# Side-chain swaps in a minibinder against a MerR family regulator

The target is a MerR family transcriptional regulator from Campylobacterales.

Target sequence: MASTIIEVSKATGISKYTLRFWVKKGLFPLLERDKNGVNYFSQKDIEWASWIECLREMEMSIEDIKTYERLAFQGIKTAKQRKQMLQNQQNIVQTKIQKLELSMQKLSSKIQIYERMIKTGIDELNPSGKGYDFQIKQKNS

Starting binder sequence: GPFELVELLRVLARVMRRAAAAMRDRDDRDDVQDLVDSIEEDIDKIERRLRRGDPDAPAEVRFEARQIVRAAKQVAGVAPPEFGDALRAAMAAV

Predicted complex (target, then binder):
């Protein structure tokens, strides 16, 4: 059954504006259009839209998604290349996760210092308190 | 209120349009400009309904706001990097 953008949006939760943007970017080359220019999504187009959403959440670029789609139309002979594209994106995201984990560790350490300060009433981090080497113009925000 | 939300959506649309104007690829620029035109048209329609006192319009503004923010996230992914903070700030305000 063919679905309009609004029907697809309701079924998938993908914004109608997002779907229109992806259509304009050429991510749905096989869409059928009626005489009034209304786009109709097949069931396969709907499944593809959901997959695009996943790839975009993984921060894969629109250009790379188009390349991935073009390779998919070539069939099994490109399966290794398509796998490598997904692995590359997975590695990029994993690196960002690792950086965030390190930042969370630093934040946790700072929170522990504040817990001690609250218990003792001594401000270990106050620049005027001399326990802290601070250039005024750089850090007090 | 719903009129304040409309104004925040117009600010978001303006930031998206500025990001589009800075895009080097003409097709990307045109695509985002067309998207923003569609968004502004929908905002205008909803604002007119709000002014008439349409009882459904306040809920529809909130629904459209979620839709527009989702689309803005897609634009942020292709926008020039110098617009990233402005887009994130405008989306967060909505």
């Amino acid at each position: 059954m063919a679905s309009t953008i609004i029907e697809v949006s309701k079924a998938t939760g993908i914004s109608k504006y997002t779907l229109r943007f992806w259509v304009k970017k050429g991510l749905f080359p096989l869409l059928e259009r009626d005489k009034n220019g209304v786009n109709y999504f097949s069931q396969k187009d709907i499944e593809w839209a959901s997959w695009i959403e996943c790839l975009r959440e993984m921060e894969m670029s629109i250009e790379d998604i188009k390349t991935y789609e073009r390779l998919a139309f070539q069939g099994i002979k490109t399966a290794k290349q398509r796998k490598q594209m997904l692995q590359n994106q997975q590695n990029i995201v994993q690196t960002k996760i690792q950086k965030l984990e390190l930042s969370m560790q630093k934040l946790s350490s700072k929170i522990q210092i504040y817990e001690r300060m609250i218990k003792t009433g001594i401000d270990e981090l106050n620049p005027s308190g001399k326990g802290y080497d601070f250039q005024i113009k750089q850090k007090n925000s | 209120g719903p009129f304040e939300l409309v104004e925040l959506l117009r600010v978001l649309a303006r930031v998206m349009r500025r990001a589009a104007a800075a895009m080097r690829d003409r097709d990307d620029r045109d695509d985002v400009q067309d998207l923003v035109d569609s968004i502004e048209e929908d905002i205008d329609k909803i604002e007119r309904r709000l002014r008439r006192g349409d009882p459904d319009a306040p809920a529809e503004v909130r629904f459209e706001a979620r839709q527009i923010v989702r689309a803005a996230k897609q634009v942020a992914g292709v926008a020039p990097p110098e617009f990233g903070d402005a887009l994130r700030a405008a989306m967060a305000a909505v």

All structures and binding outcomes described here are computational predictions, and none has been measured.

1. The first step combines L35W in the binder's second helix with Q67Y in its third, and the pair ranks worse than the starting design. L35 lies against target Y17 and F21, while Q67 hydrogen-bonds to target S15 and the backbone of K16. With both replaced by large aromatics, the binder cannot be placed reliably. Crowding near target Y17 is plausible, but neither swap can be singled out. The starting design remains the template, the best design so far, on which the next swap is made.

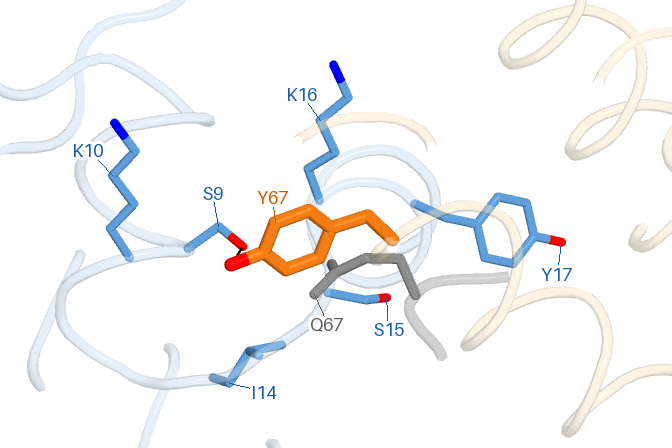
Binder swap Q67Y near target S15, K16 and Y17, with the old side chain in gray, the new one in orange and target residues in blue. These views use one predicted model apiece and draw its polar contacts as dashes; the text counts only contacts that most of the models share.

2. R70K, in the third helix, scores about level with the template. Arginine donates a hydrogen bond to the backbone of target G13 and rests against target S15, and lysine does both as well. One long, positively charged side chain appears to stand in for the other, and the template keeps R70.

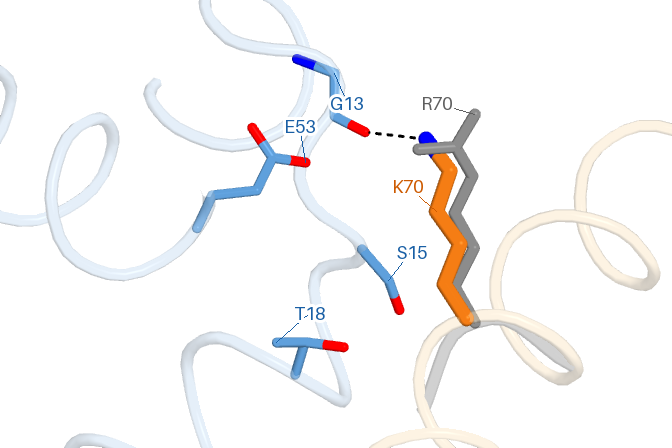
Binder swap R70K with target G13, S15, T18 and E53.

3. V32Y, in the second helix, leaves the ranking essentially unchanged. Valine touches the ring of target F21, whereas tyrosine finds no consistent partner. Elsewhere, binder D42 gains a salt bridge to target R20, and binder F63 and E64 meet target K10 and Y17 respectively, but binder Q74 loses its hold on target W22. These shifts may offset one another. The swap is not kept.

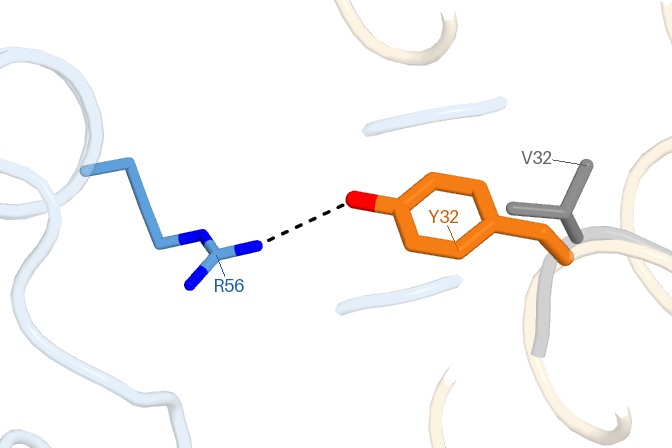
Binder swap V32Y, with the old binder laid onto the new pose and target R56 drawn.

4. With L35M, the binder is predicted to bind more tightly. Leucine spans target Y17 and F21, while methionine in this model engages only F21. Binder D31 also comes against that ring as binder V32 and Q74 leave it. The contacts do not readily explain the gain, though a flexible, unbranched hydrophobic chain may settle more comfortably on this aromatic surface. M35 becomes part of the template.

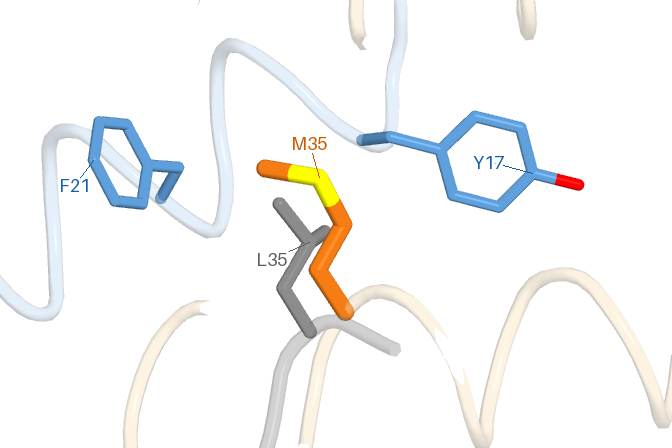
Binder swap L35M beside target Y17 and F21.

5. D31T, one turn back along the second helix, scores below the template. Both side chains lie against target F21, K24 and K25, but only aspartate forms a salt bridge with K25. Since the packing survives, the lost charge pair is the likely cost, which makes sense next to two lysines. D31 stays.

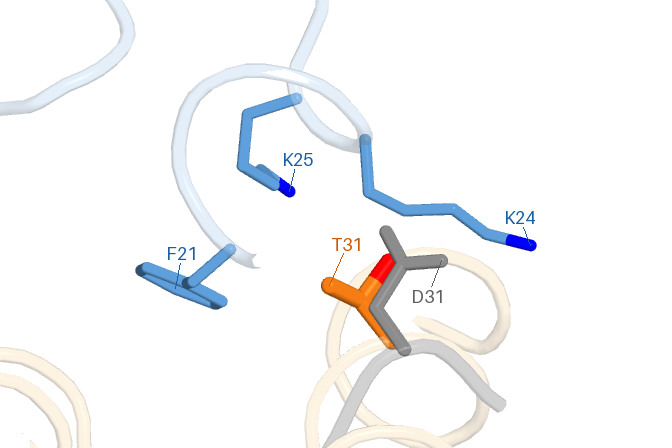
Binder swap D31T with target F21, K24 and K25.

6. The I68L variant, altered in the third helix, is predicted to bind more weakly. Isoleucine sits against target Y17, but leucine makes no lasting contact with the target, and a new touch between binder R70 and target G13 does not make up for it. The two side chains are isomers, so shape seems to matter here: branching close to the backbone may be what brings isoleucine up to the ring. The template retains I68.

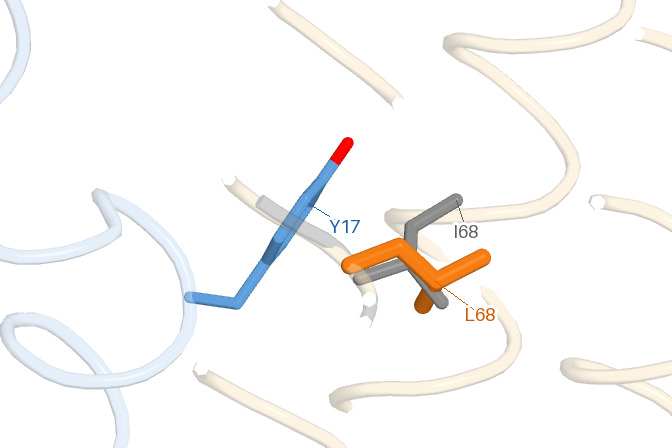
Binder swap I68L next to target Y17.

7. D28T, toward the start of the second helix, ranks about even with the template. The aspartate's salt bridge to target K25 gives way to a hydrogen bond between threonine and the same lysine. A neutral polar partner apparently suffices here, unlike at position 31, where threonine makes no such bond. With nothing gained, D28 remains.

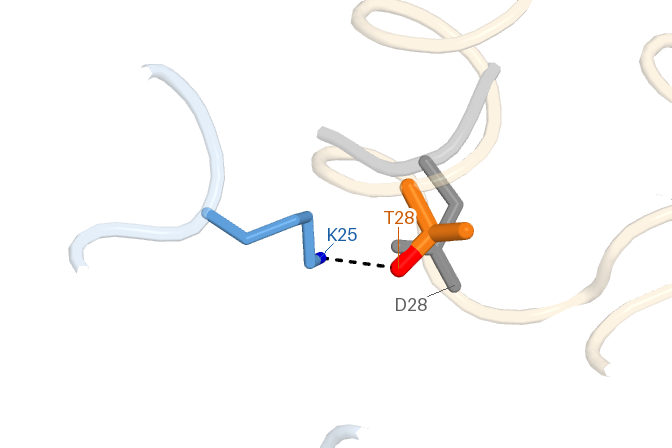
Binder swap D28T next to target K25.

8. This step pairs D42E in the second helix with Q74D in the third, and the result scores below the template. D42 forms a salt bridge with target K16 and a hydrogen bond with target Y17, whereas the longer glutamate only grazes them. D74 keeps the glutamine's hydrogen bond to target W22 and gains a salt bridge to target R56, but trades packing against T18 and W22 for F21. Binder A71 also leaves target Y17, and binder R70 switches from target G13 to E53. The bonds lost at position 42 may outweigh the new charge pairs, although the two swaps cannot be separated. Neither is kept.

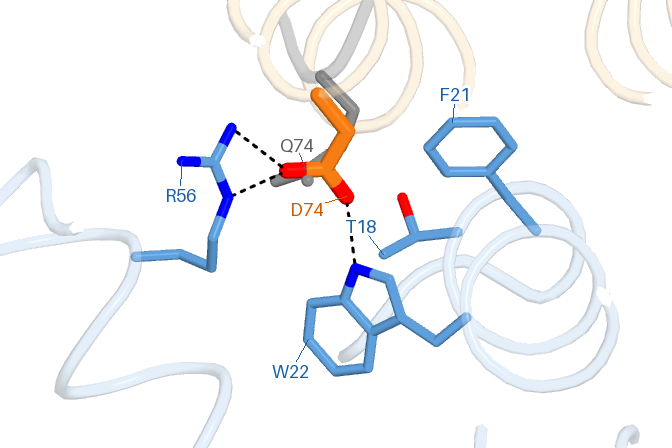
Binder swap Q74D among target T18, F21, W22 and R56.

9. S38R, in the second helix, makes no appreciable difference to predicted binding. Serine touches target Y17 in the template, and arginine does too, while bringing its positive charge close to target R20. Any repulsion seems to be mild or compensated, perhaps because both long side chains can move. The template keeps S38.

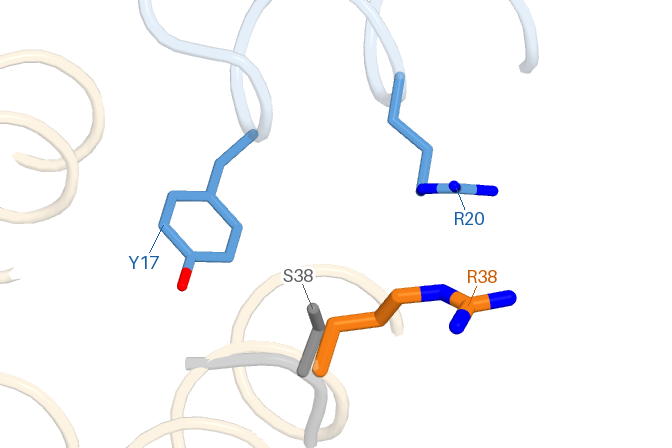
Binder swap S38R with target Y17 and R20.

10. D42W ranks worse than the template. Tryptophan removes the carboxylate that links target K16 and Y17, and the prediction no longer settles on a trustworthy arrangement of the complex. There are no new contacts to interpret, but a bulky neutral ring is probably a poor substitute for a short acid serving two polar partners. D42 stays.

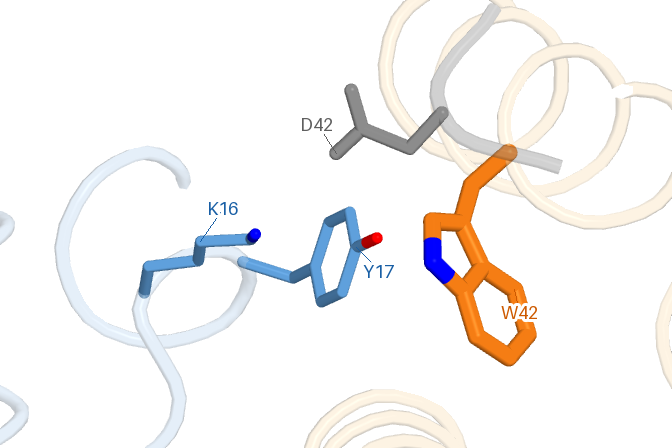
Binder swap D42W beside target K16 and Y17.

11. S38A scores on a par with the template. Alanine preserves the contact with target Y17, so the serine hydroxyl appears dispensable. Together with the arginine variant, this suggests a position that is fairly indifferent to side-chain size. The swap is not carried forward.

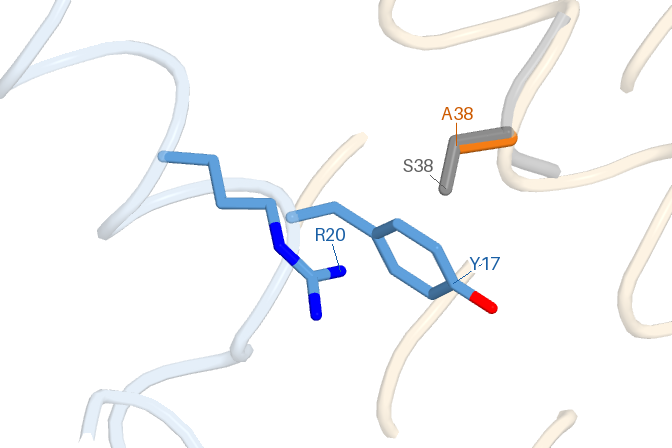
Binder swap S38A with target Y17 and R20.

12. With D28P, the binder is predicted to bind far more weakly. The acid that pairs with target K25 is gone, and no dependable binding mode emerges. Loss of charge alone is an unlikely cause, since threonine is tolerated here. Proline has no side-chain group to bond to the lysine and no backbone amide hydrogen, so it may also distort this part of the second helix. D28 is retained.

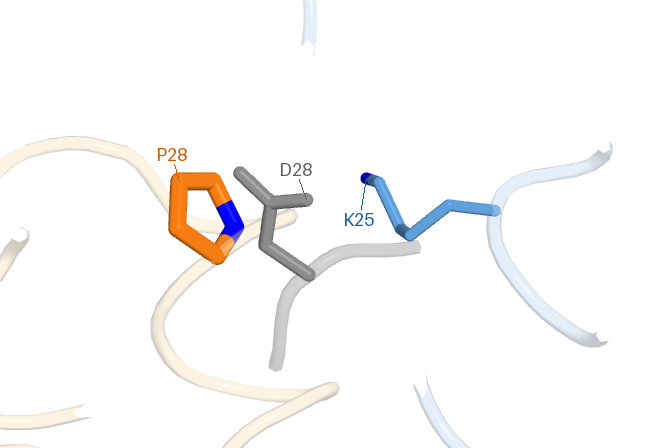
Binder swap D28P next to target K25.

13. Q74E scores above the template. Glutamate keeps the glutamine's packing against target T18 and W22 and its hydrogen bond to W22, adds a contact with target F21, and turns the hydrogen bond to target R56 into a salt bridge. Next door, binder K73 pairs with target E57. The likely advantage is a complementary charge delivered at the same reach; the shorter aspartate in step 8 also finds R56 but does not lie against T18 or W22. E74 joins M35 in the template.

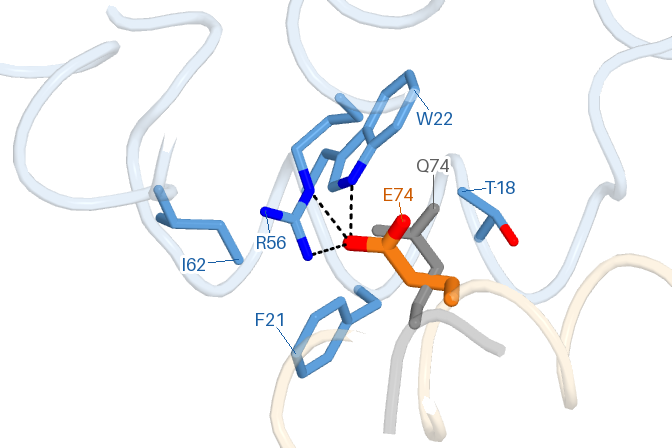
Binder swap Q74E among target T18, F21, W22, R56 and I62.

14. I39E in the second helix and Q67L in the third together rank far worse. In the template, both I39 and Q67 lean on target Y17, and Q67 also has a backbone-mediated hydrogen bond with target S15. The variant cannot be docked with any certainty. Putting a charge into a hydrophobic contact could be costly, as could removing the polar amide beside S15, and this step does not tell them apart. Both swaps are dropped.

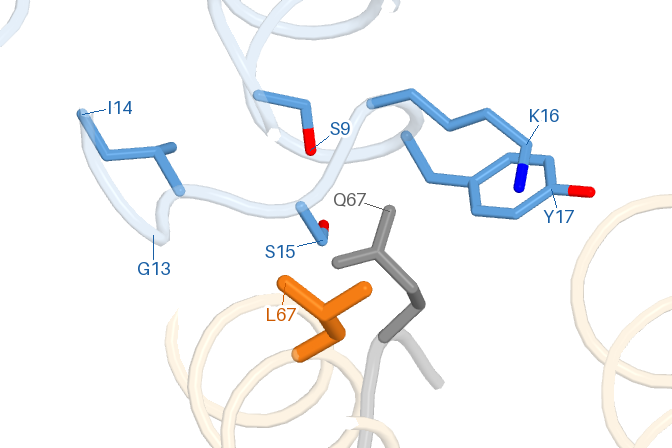
Binder swap Q67L with target S9 and the stretch from G13 to Y17.

15. I39L ranks about the same as the template. Leucine meets target Y17 much as isoleucine does. This is the same exchange that costs a contact at position 68, so two positions facing one ring can differ in how precisely they must fit. I39 remains.

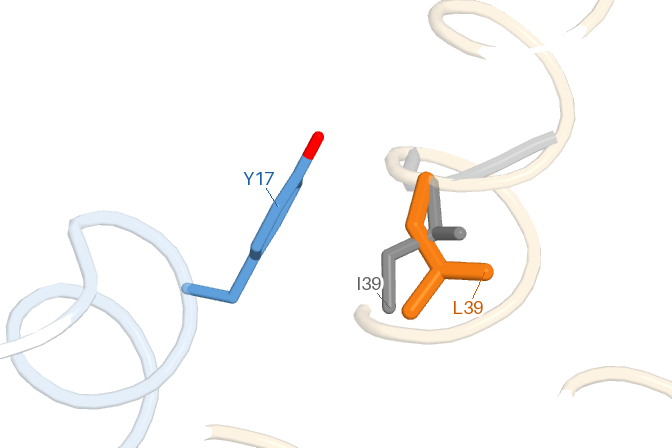
Binder swap I39L next to target Y17.

16. The combination of D34W in the second helix and I68F in the third scores far below the template. W34 lies along target R20 and K24 but gives up the aspartate's salt bridge to K24, which binder D31 takes over. F68 only brushes target Y17, binder M35 and E64 lose their packing against that ring, and binder K73 parts from target E57. The loosening around Y17 fits the sensitivity of position 68 in step 6, though D34W may contribute too. The template is unchanged.

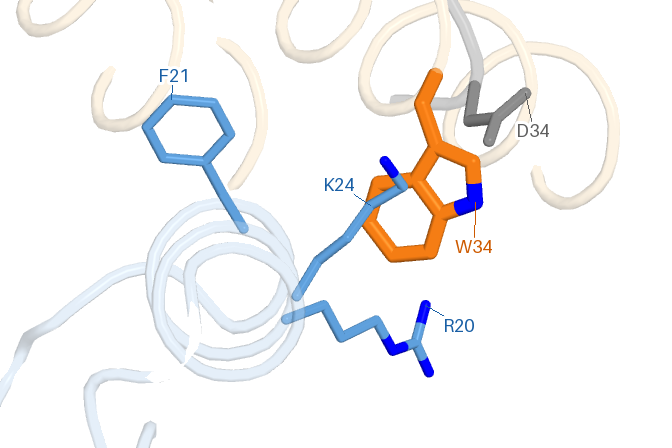
Binder swap D34W with target R20, F21 and K24.

17. With R70G and G77R, both in the third helix, the binder is predicted to bind more tightly. In effect, an arginine moves two turns along the helix. Position 70 gives up its hydrogen bond to the backbone of target G13. At position 77, where glycine hardly reaches target R56, arginine lies against that residue and forms a salt bridge with target E53. Binder F63 and V78 also gain contacts with target K10 and F21 respectively. The new interactions plausibly outweigh the closeness of two positive charges, but neither swap is tested alone. Both enter the template.

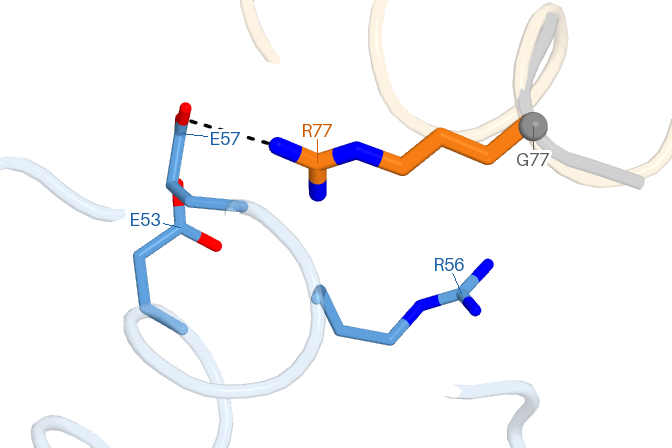
Binder swap G77R with target E53, R56 and E57.

18. I39M scores about level with the template. Methionine maintains the contact with target Y17, as isoleucine and leucine do, which suggests that a medium-sized hydrophobic side chain is enough here regardless of branching. The template keeps I39.

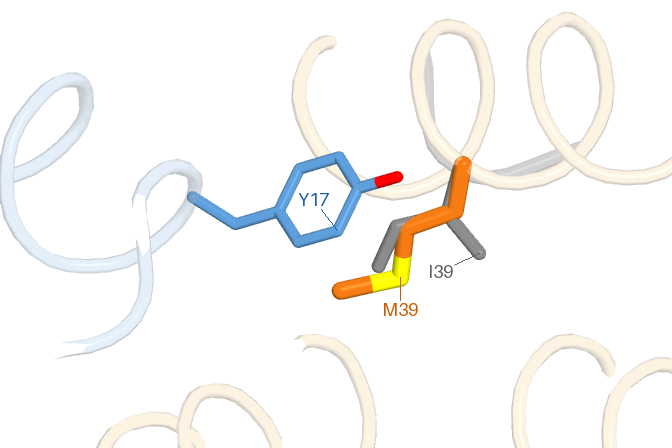
Binder swap I39M next to target Y17.

The best design overall is the template from step 17, carrying L35M, R70G, Q74E and G77R. It ranks far better than the start, and its interface is predicted with confidence.

Final binder sequence: GPFELVELLRVLARVMRRAAAAMRDRDDRDDVQDMVDSIEEDIDKIERRLRRGDPDAPAEVRFEARQIVGAAKEVARVAPPEFGDALRAAMAAV

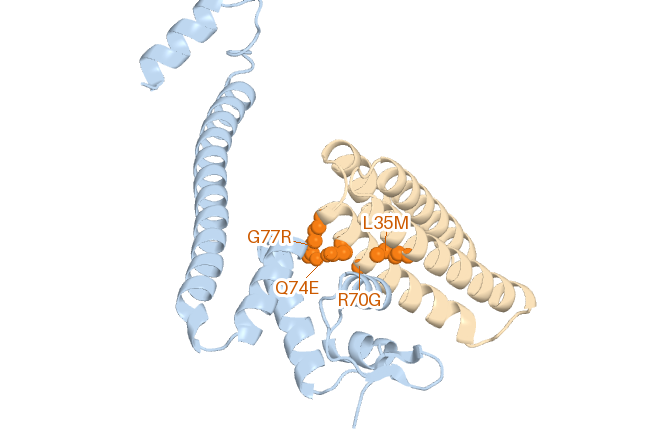
The whole final complex, with the target in pale blue, the binder in pale orange and the side chains that differ from the start as orange spheres.

For this target, the predictions favor a close hydrophobic fit over Y17 and F21, surrounded by matching charges. Binder I39, I68 and A71 gather around target Y17, binder V32 and V78 meet target F21, and binder M35 touches both rings in the final model. Methionine is preferred to leucine at position 35 and isoleucine to leucine at 68, while 39 accepts all three. Position 38 is more permissive still, taking serine, alanine or arginine.

Around that core, the predictions favor acids facing the target's basic residues. Binder D28 and D31 pair with target K25, and binder D34 with target K24; the charge appears to matter at 31, whereas a hydrogen bond will do at 28. Binder D42 and E64 each link target K16 and Y17, and binder Q67 adds hydrogen bonds around target S15. Position 74 does best with glutamate, which reaches both W22 and R56 on the target. Beyond it, an arginine at 77 facing target E53 is favored, at least in the company of glycine at 70.

The predictions argue against proline at binder position 28, threonine at 31 and tryptophan at 42. They also disfavor a longer acid at 42, a charge at 39, leucine at 67 and large aromatics at 34, 35, 67 or 68, although each of those is seen only alongside a second swap and so is a less certain guide.